Mutating a minibinder against dihydrofolate reductase

An aspartate stands out in this site on dihydrofolate reductase from Eubacteriales, placing a negative charge in a pocket otherwise lined largely by hydrophobic side chains. The binder modelled against it was a helical minibinder of 65 residues.

Target sequence: MRCIVAVDRNWGIGRENRLLCHIPEDLRFFKKTTLGRWLVMGRKTLESLPGGRPLPGRTTVVLTRRPDYACPGALTVHSVEELLKVLPEDREEVFVAGGEEVYRALLPLCETAYVTKIEGNFQADAFFPDLDGDPEWRCLREETVLSEKGFKLRFLVYGRIDRELPEAYNQ

Starting binder: GAFLEFLKSEEGDYEDFEQLREYLDEVTEEEVERLDELVESGDFEELRELMEDVIEDIYIRRLRQ

Backbone model:
Amino acid sequence: MRCIVAVDRNWGIGRENRLLCHIPEDLRFFKKTTLGRWLVMGRKTLESLPGGRPLPGRTTVVLTRRPDYACPGALTVHSVEELLKVLPEDREEVFVAGGEEVYRALLPLCETAYVTKIEGNFQADAFFPDLDGDPEWRCLREETVLSEKGFKLRFLVYGRIDRELPEAYNQ
Amino acid sequence: GAFLEFLKSEEGDYEDFEQLREYLDEVTEEEVERLDELVESGDFEELRELMEDVIEDIYIRRLRQ
Repeated sequence: MRCIVAVDRNWGIGRENRLLCHIPEDLRFFKKTTLGRWLVMGRKTLESLPGGRPLPGRTTVVLTRRPDYACPGALTVHSVEELLKVLPEDREEVFVAGGEEVYRALLPLCETAYVTKIEGNFQADAFFPDLDGDPEWRCLREETVLSEKGFKLRFLVYGRIDRELPEAYNQ
Repeated sequence: GAFLEFLKSEEGDYEDFEQLREYLDEVTEEEVERLDELVESGDFEELRELMEDVIEDIYIRRLRQ
């Protein structure tokens, strides 16, 4: 499965007082990348959405410890084990969309992370794990864009260091 | 403007649009202008598509927090 996250320069994903600015380029990337796919998120993340309802056009799964939680239009699971039973076999179809606890719990099961780094410090109170400091991860792709809003954006793709190199010693 | 009057009309009284009515303060001025134009031109299929896009953008902005 894959993480999809927007972070500030310090891997911050939340904010104390204000929303991250409306960043059209990141919105378009998220829409295109996740449409028709599975989204996995925590209860608080889903509850922050308009009317506490899931984003249309995706199959949403809520991972929560609350046994009585239910959301019309979403699947609810109460453990990682239960999650893995309901997810499609093709885990490339699955995106982890937050928050902090869900990212931390599911990152060990992810092969890829789509990271939008927004240049700035938004005084975040929640964080995504620092993949640049993690020996099991490396940045495979980077594209830098100047946002219409004046922010420098870095669209990064991180992958696991899977060191099964091709042995084919061809001339 | 014209879009607000549409939301009050029978044609705008759909459950699908309740979220947009509730979250109008999260709609940008540019989006309102475009919505007004579509109401005035009577292109209701394009209006519905734009309203769905605007709602989706509100969702994603909140999700990316």

No affinity was measured; every structure and outcome here is a prediction.

At the start, the binder's fourth helix made most of the contacts. Its Arg64 paired with target Asp26, its Ile60 and Leu63 lay against target Phe30, and its Tyr59 and Arg62 met the target loop around Pro50. Each mutant was built on and compared with the template, meaning the best design so far.

1. Carrying Glu56Trp and Arg61Gln, the modelled complex appeared far less stable than the template. In the fourth helix, Glu56 had formed a salt bridge with target Arg58, and Arg61 had rested on target Leu27. The mutant could not be placed reliably, so loss of the charge pair was only a possible cause.

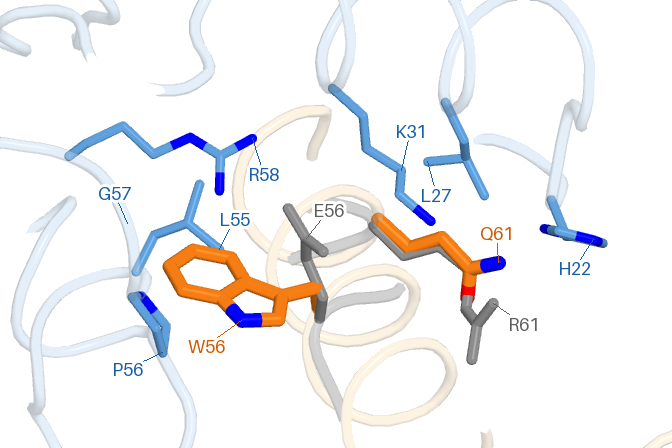
Glu56Trp and Arg61Gln are laid onto the template's pose near target Leu27, Lys31 and Arg58, with old side chains gray, new ones orange and target residues blue. Only one of the repeated predictions is pictured each time, with dashes for its possible hydrogen bonds; some don't hold up in repeat predictions, and the text doesn't count them.

2. If tested, Glu56Leu with Arg61Tyr and Arg64Lys was expected to come out far behind the template. No dependable binding arrangement emerged. The mutations removed the acid facing target Arg58 and the arginine facing target Asp26. Lysine keeps the charge but lacks arginine's broad hydrogen-bonding head, which may have mattered.

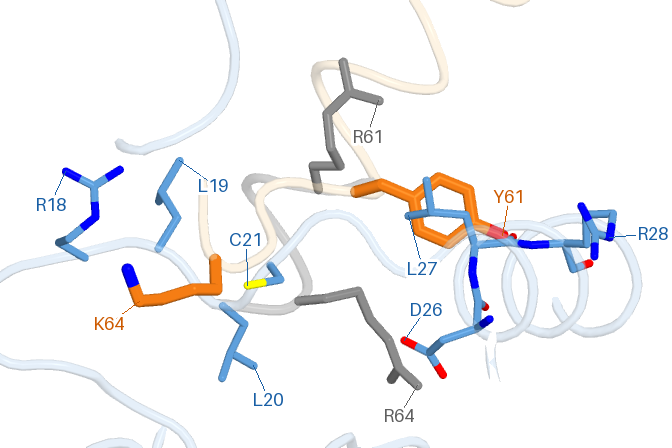
Arg64Lys and Arg61Tyr are laid onto the template's pose near target Leu20, Asp26 and Leu27.

3. The predicted effect of Tyr59Met and Arg62Lys was that binding got neither stronger nor weaker. Met59 still touched target Pro50 and Leu55 but lost tyrosine's wider packing and backbone hydrogen bond, while Lys62 only grazed the loop. A new salt bridge from binder Glu30 to target Lys149 may have compensated. The template stayed unchanged.

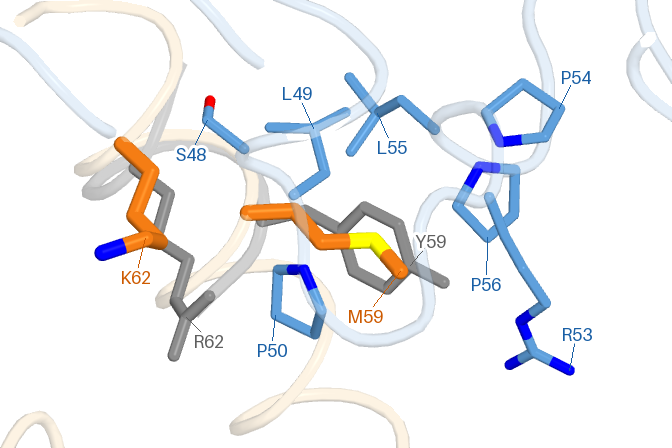
Tyr59Met and Arg62Lys are shown with target Ser48, Pro50 and Leu55.

4. Together, Asp57Tyr, Tyr59Val and Arg64Leu were computed to be highly unfavorable for binding. They removed the charged partners of target Lys31 and Asp26 and shrank the side chain covering the Pro50 loop. With the mutant's position uncertain, the damage could not be traced to any one of them.

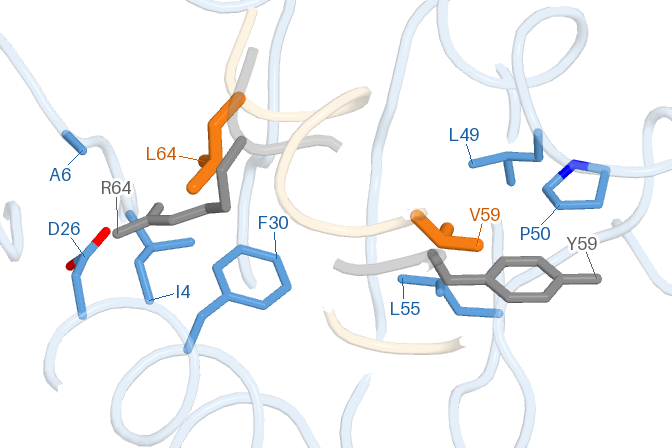
Arg64Leu and Tyr59Val are shown with target Asp26, Phe30, Pro50 and Leu55.

5. For the Asp57Asn mutant, predicted affinity rose relative to the template. The amide exchanged a salt bridge with target Lys31 for a hydrogen bond and settled against target Leu27. Binder Asp53 took over the pairing with Lys31, and binder Glu30 paired with target Lys149, though Tyr59 lost its hydrogen bond to the target backbone. A neutral side chain plausibly suited the neighboring leucine better than a charged one. This mutant became the template.

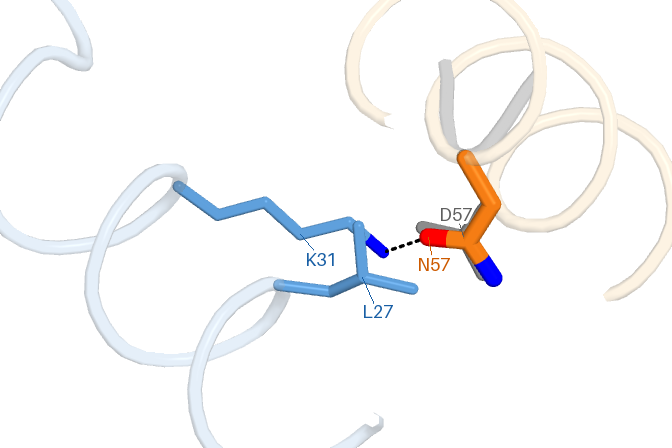
Asp57Asn is shown with target Leu27 and Lys31.

6. Ile58Ala and Arg62His probably left the binder holding the target less tightly, according to the prediction. His62 kept the hydrogen bond to the backbone of target Ser48, and binder position 58 only brushed target Pro50 before and after. Binder Tyr23 moved its hydrogen bond from target Gly51 to Arg53. These contacts did not readily explain the decline.

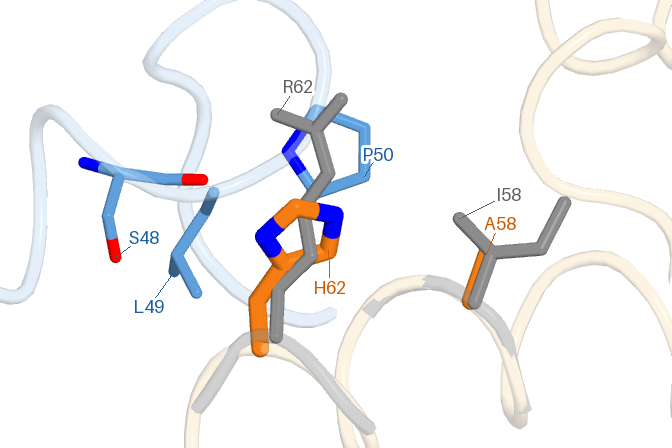
Arg62His and Ile58Ala are shown with target Ser48, Leu49 and Pro50.

7. With Asp53Glu and Tyr59Gln, the modelled complex appeared more stable than the template. Binder Glu53 kept the salt bridge to target Lys31. Gln59 covered less of the loop than tyrosine had, but hydrogen-bonded to the backbone of target Arg53 and Pro54. A flexible amide suits exposed backbone, which may explain the gain, although neither mutation was tried alone. Both were carried forward.

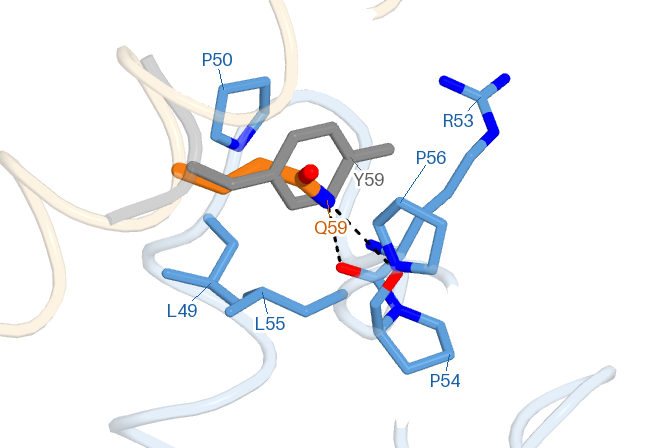
Tyr59Gln is shown with target Pro50, Arg53, Pro54 and Leu55.

8. In a test, Thr28Asp with Glu30Leu would be expected to fall behind the template. Asp28, in the loop before the binder's third helix, gained a hydrogen bond to target His22 and a salt bridge to target Lys149. Within that helix, Leu30 lost glutamate's bridge to the same lysine and found no lasting partner. Moving the acid was apparently a poor trade.

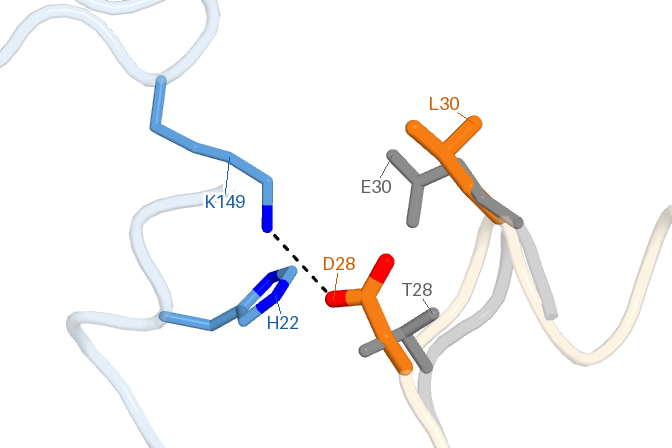
Thr28Asp and Glu30Leu are shown with target His22 and Lys149.

9. The likely effect of Gln19Ile, Thr28Ala and Ser41Ala, as computed, was stronger binding. In the second helix, Ile19 lay against target Gly51, where glutamine had only skimmed the loop. Ala28 stayed against target His22, and binder position 41 remained out of steady contact. Elsewhere, binder Glu15 and Asp16 paired with target Arg53, and Glu30 hydrogen-bonded to target His22. Better seating of the second helix may have contributed. All three mutations entered the template.

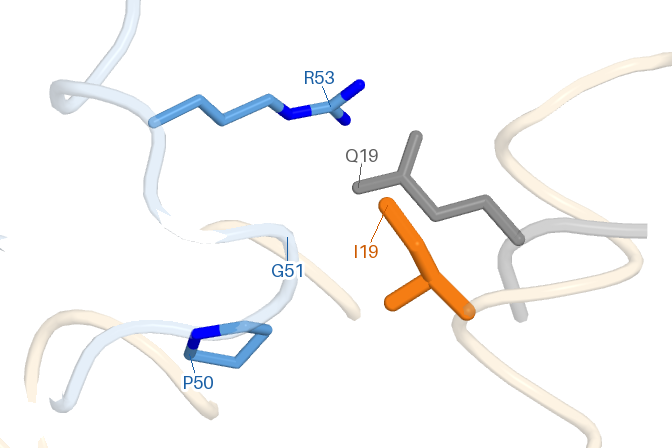
Gln19Ile is shown with target Pro50, Gly51 and Arg53.

10. Tyr23Ile with Asn57His was predicted to be unfavorable for binding. Ile23, in the second helix, still met target Pro50, and His57 reproduced asparagine's contacts with target Leu27 and Lys31. The contacts therefore offered no clear reason for the loss.

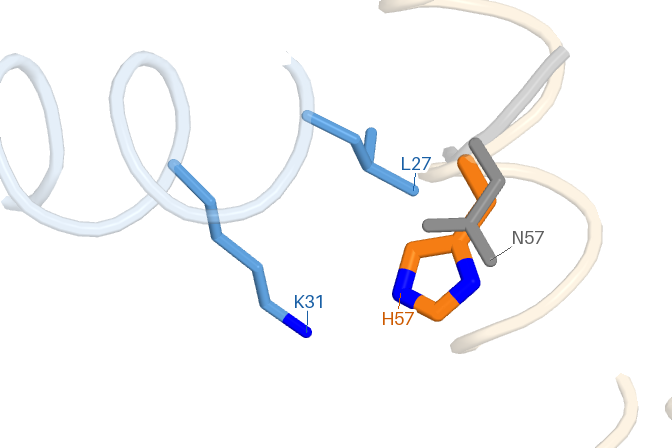
Asn57His is shown with target Leu27 and Lys31.

11. For the mutant with Glu30Gln and Arg64Tyr, computed affinity fell sharply. Tyr64 occupied the pocket beside target Val5, Ala6 and Phe30, but lacked arginine's salt bridge to target Asp26 and hydrogen bond to Thr116. Gln30 lost hold of target His22 and Lys149. Filling the pocket seemed a poor substitute for matching its charge, though either mutation could have contributed.

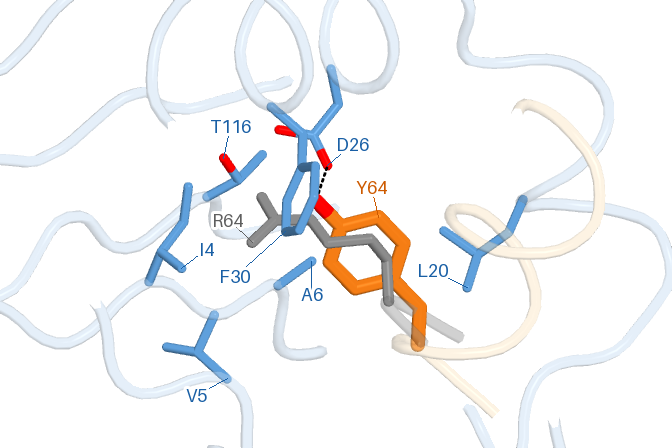
Arg64Tyr is shown with target Val5, Ala6, Asp26, Phe30 and Thr116.

12. Glu15Trp and Glu30Arg were predicted to leave the binder less tightly bound. In the second helix, Trp15 lay against target Arg53, but the salt bridges from binder positions 15 and 16 disappeared. Arg30 made no stable contact, perhaps because target Lys149 repelled it. The loss of acids facing basic target residues was a plausible cause.

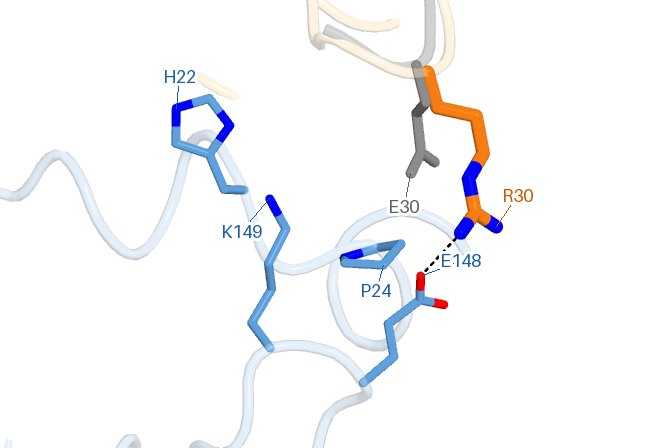
Glu30Arg is shown with target His22, Glu148 and Lys149.

13. Carrying Tyr23Glu alone, the modelled complex appeared less stable than the template. Glu23 still touched target Pro50, while binder Gln65 lost its hydrogen bond to the backbone of target Cys21. Aromatic rings stack well on proline, and a preference for that ring would also fit the earlier result with Ile23.

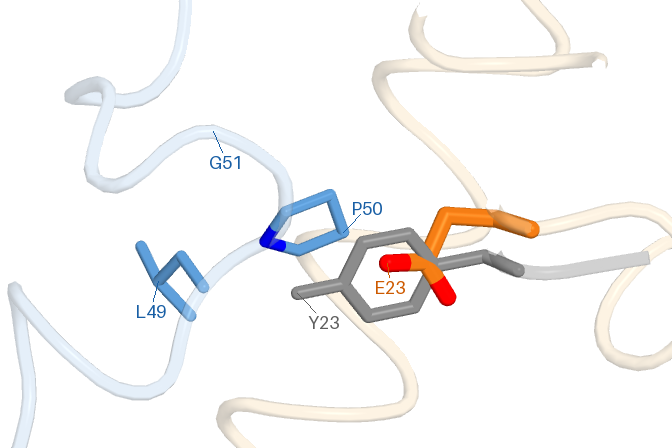
Tyr23Glu is shown with target Leu49, Pro50 and Gly51.

14. If tested, the combination of Ile19Asn, Glu30Tyr and Arg62Asn was expected to finish far behind the template. Asn19 left target Gly51, and Tyr30 left target His22 and Lys149. The shorter Asn62 kept target Pro50 but no longer reached Leu20 or the Ser48 backbone. These losses, spread over separate helices, probably added up.

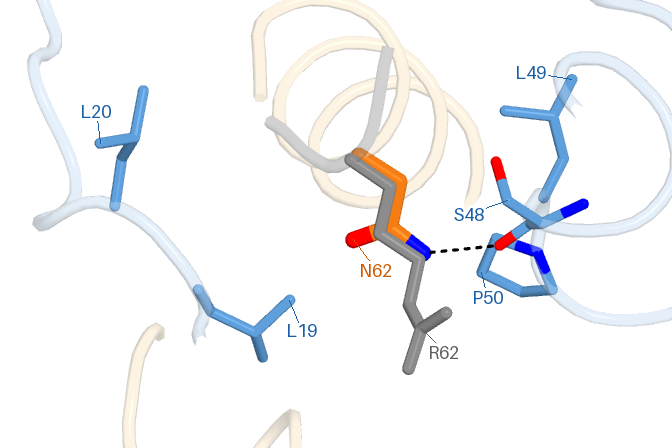
Arg62Asn is shown with target Leu20, Ser48 and Pro50.

15. The expected effect of Leu4Phe, Glu30Asp and Arg62Lys was binding that was neither stronger nor weaker. Position 4, in the first helix, did not engage the target. Asp30 kept the hydrogen bond to target His22 and shed both the attraction to Lys149 and the repulsion from Glu148, changes that may have cancelled. Lys62 still lay against target Leu20 and Pro50. None of the three was kept.

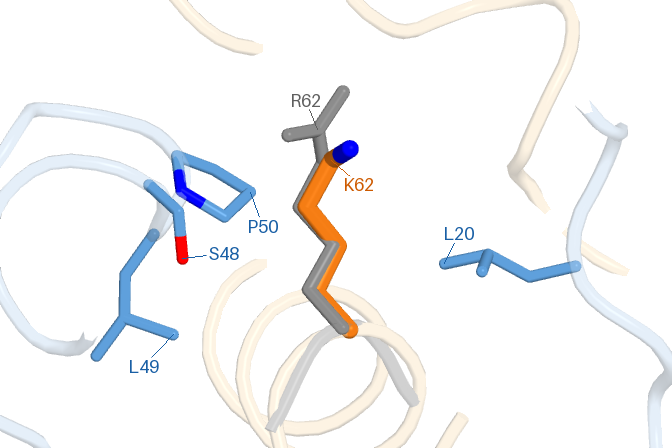
Arg62Lys is shown with target Leu20, Ser48, Leu49 and Pro50.

16. Phe17Ala was computed to be neutral for binding. This second-helix position made no persistent target contact with either side chain, so removing the ring presumably cost the interface little. The template retained phenylalanine.

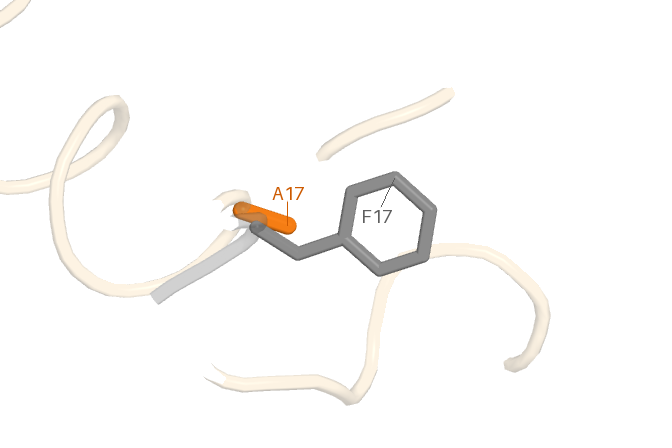
Phe17Ala is shown with no target residue close enough to draw.

17. For the mutant with Glu30Asp and Ile58Met, predicted affinity stayed level. Asp30 again hydrogen-bonded to target His22, and Met58 took isoleucine's place against target Pro50. Each mutation preserved the chemical class of its side chain, which apparently sufficed, but neither was adopted.

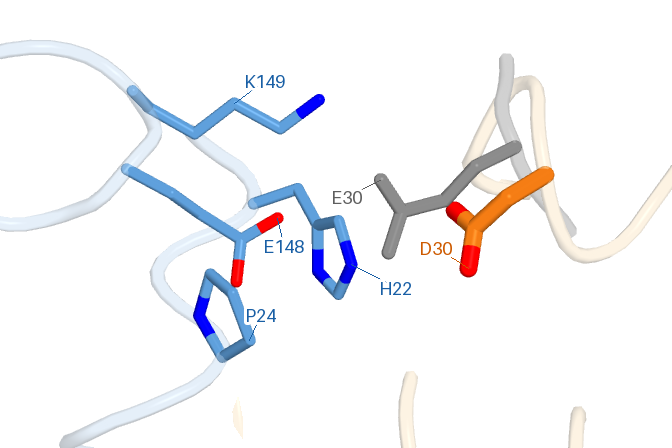
Glu30Asp is shown with target His22, Glu148 and Lys149.

18. Arg62Lys alone probably left the binder holding the target just as tightly, as modelled. Lysine lost the hydrogen bond to the backbone of target Ser48 but lay along target Leu20, Ser48, Leu49 and Pro50, while binder Glu26 and Gln59 gained hydrogen bonds to the target backbone. Either long, basic side chain seemed to serve, and arginine remained.

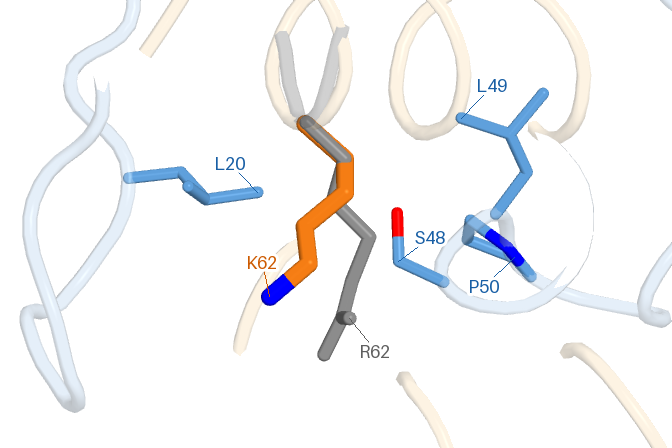
Arg62Lys is shown beside target Leu20, Ser48, Leu49 and Pro50.

The best design overall was mutant 9, which carried Gln19Ile, Thr28Ala, Ser41Ala, Asp53Glu, Asp57Asn and Tyr59Gln. Its interface was modelled with confidence, and it was predicted to bind far better than the starting design.

Final binder: GAFLEFLKSEEGDYEDFEILREYLDEVAEEEVERLDELVEAGDFEELRELMEEVIENIQIRRLRQ

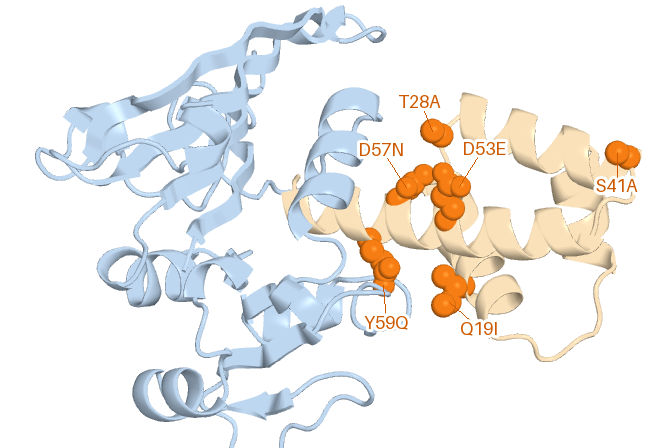
The whole final complex is shown with the target pale blue, the binder pale orange and the side chains that differ from the start as orange spheres.

The predictions favored a fourth helix that delivered Arg64 to target Asp26, with hydrophobic Ile60 and Leu63 against target Phe30 and acidic Glu56 against target Arg58. Every mutant that replaced Arg64 or Glu56 fared far worse, although all carried other mutations too, and positions 60 and 63 were never varied. Near target Leu27 and Lys31, the favored arrangement was a neutral amide at binder position 57, the only gain isolated to one mutation, with an acid at 53.

Along the target's Pro50 loop, the predictions favored a binder with aromatic Tyr23 and, on evidence from combined mutations, hydrophobic Ile19, hydrogen-bonding Gln59 and acids at 15 and 16 facing target Arg53. Binder position 62 accepted arginine or lysine, and position 30 accepted either acid beside target His22. The changes to avoid, by these predictions, were replacing Arg64 or Glu56, removing the acid at 30, losing the ring at 23, and putting a shorter side chain such as histidine or asparagine at 62.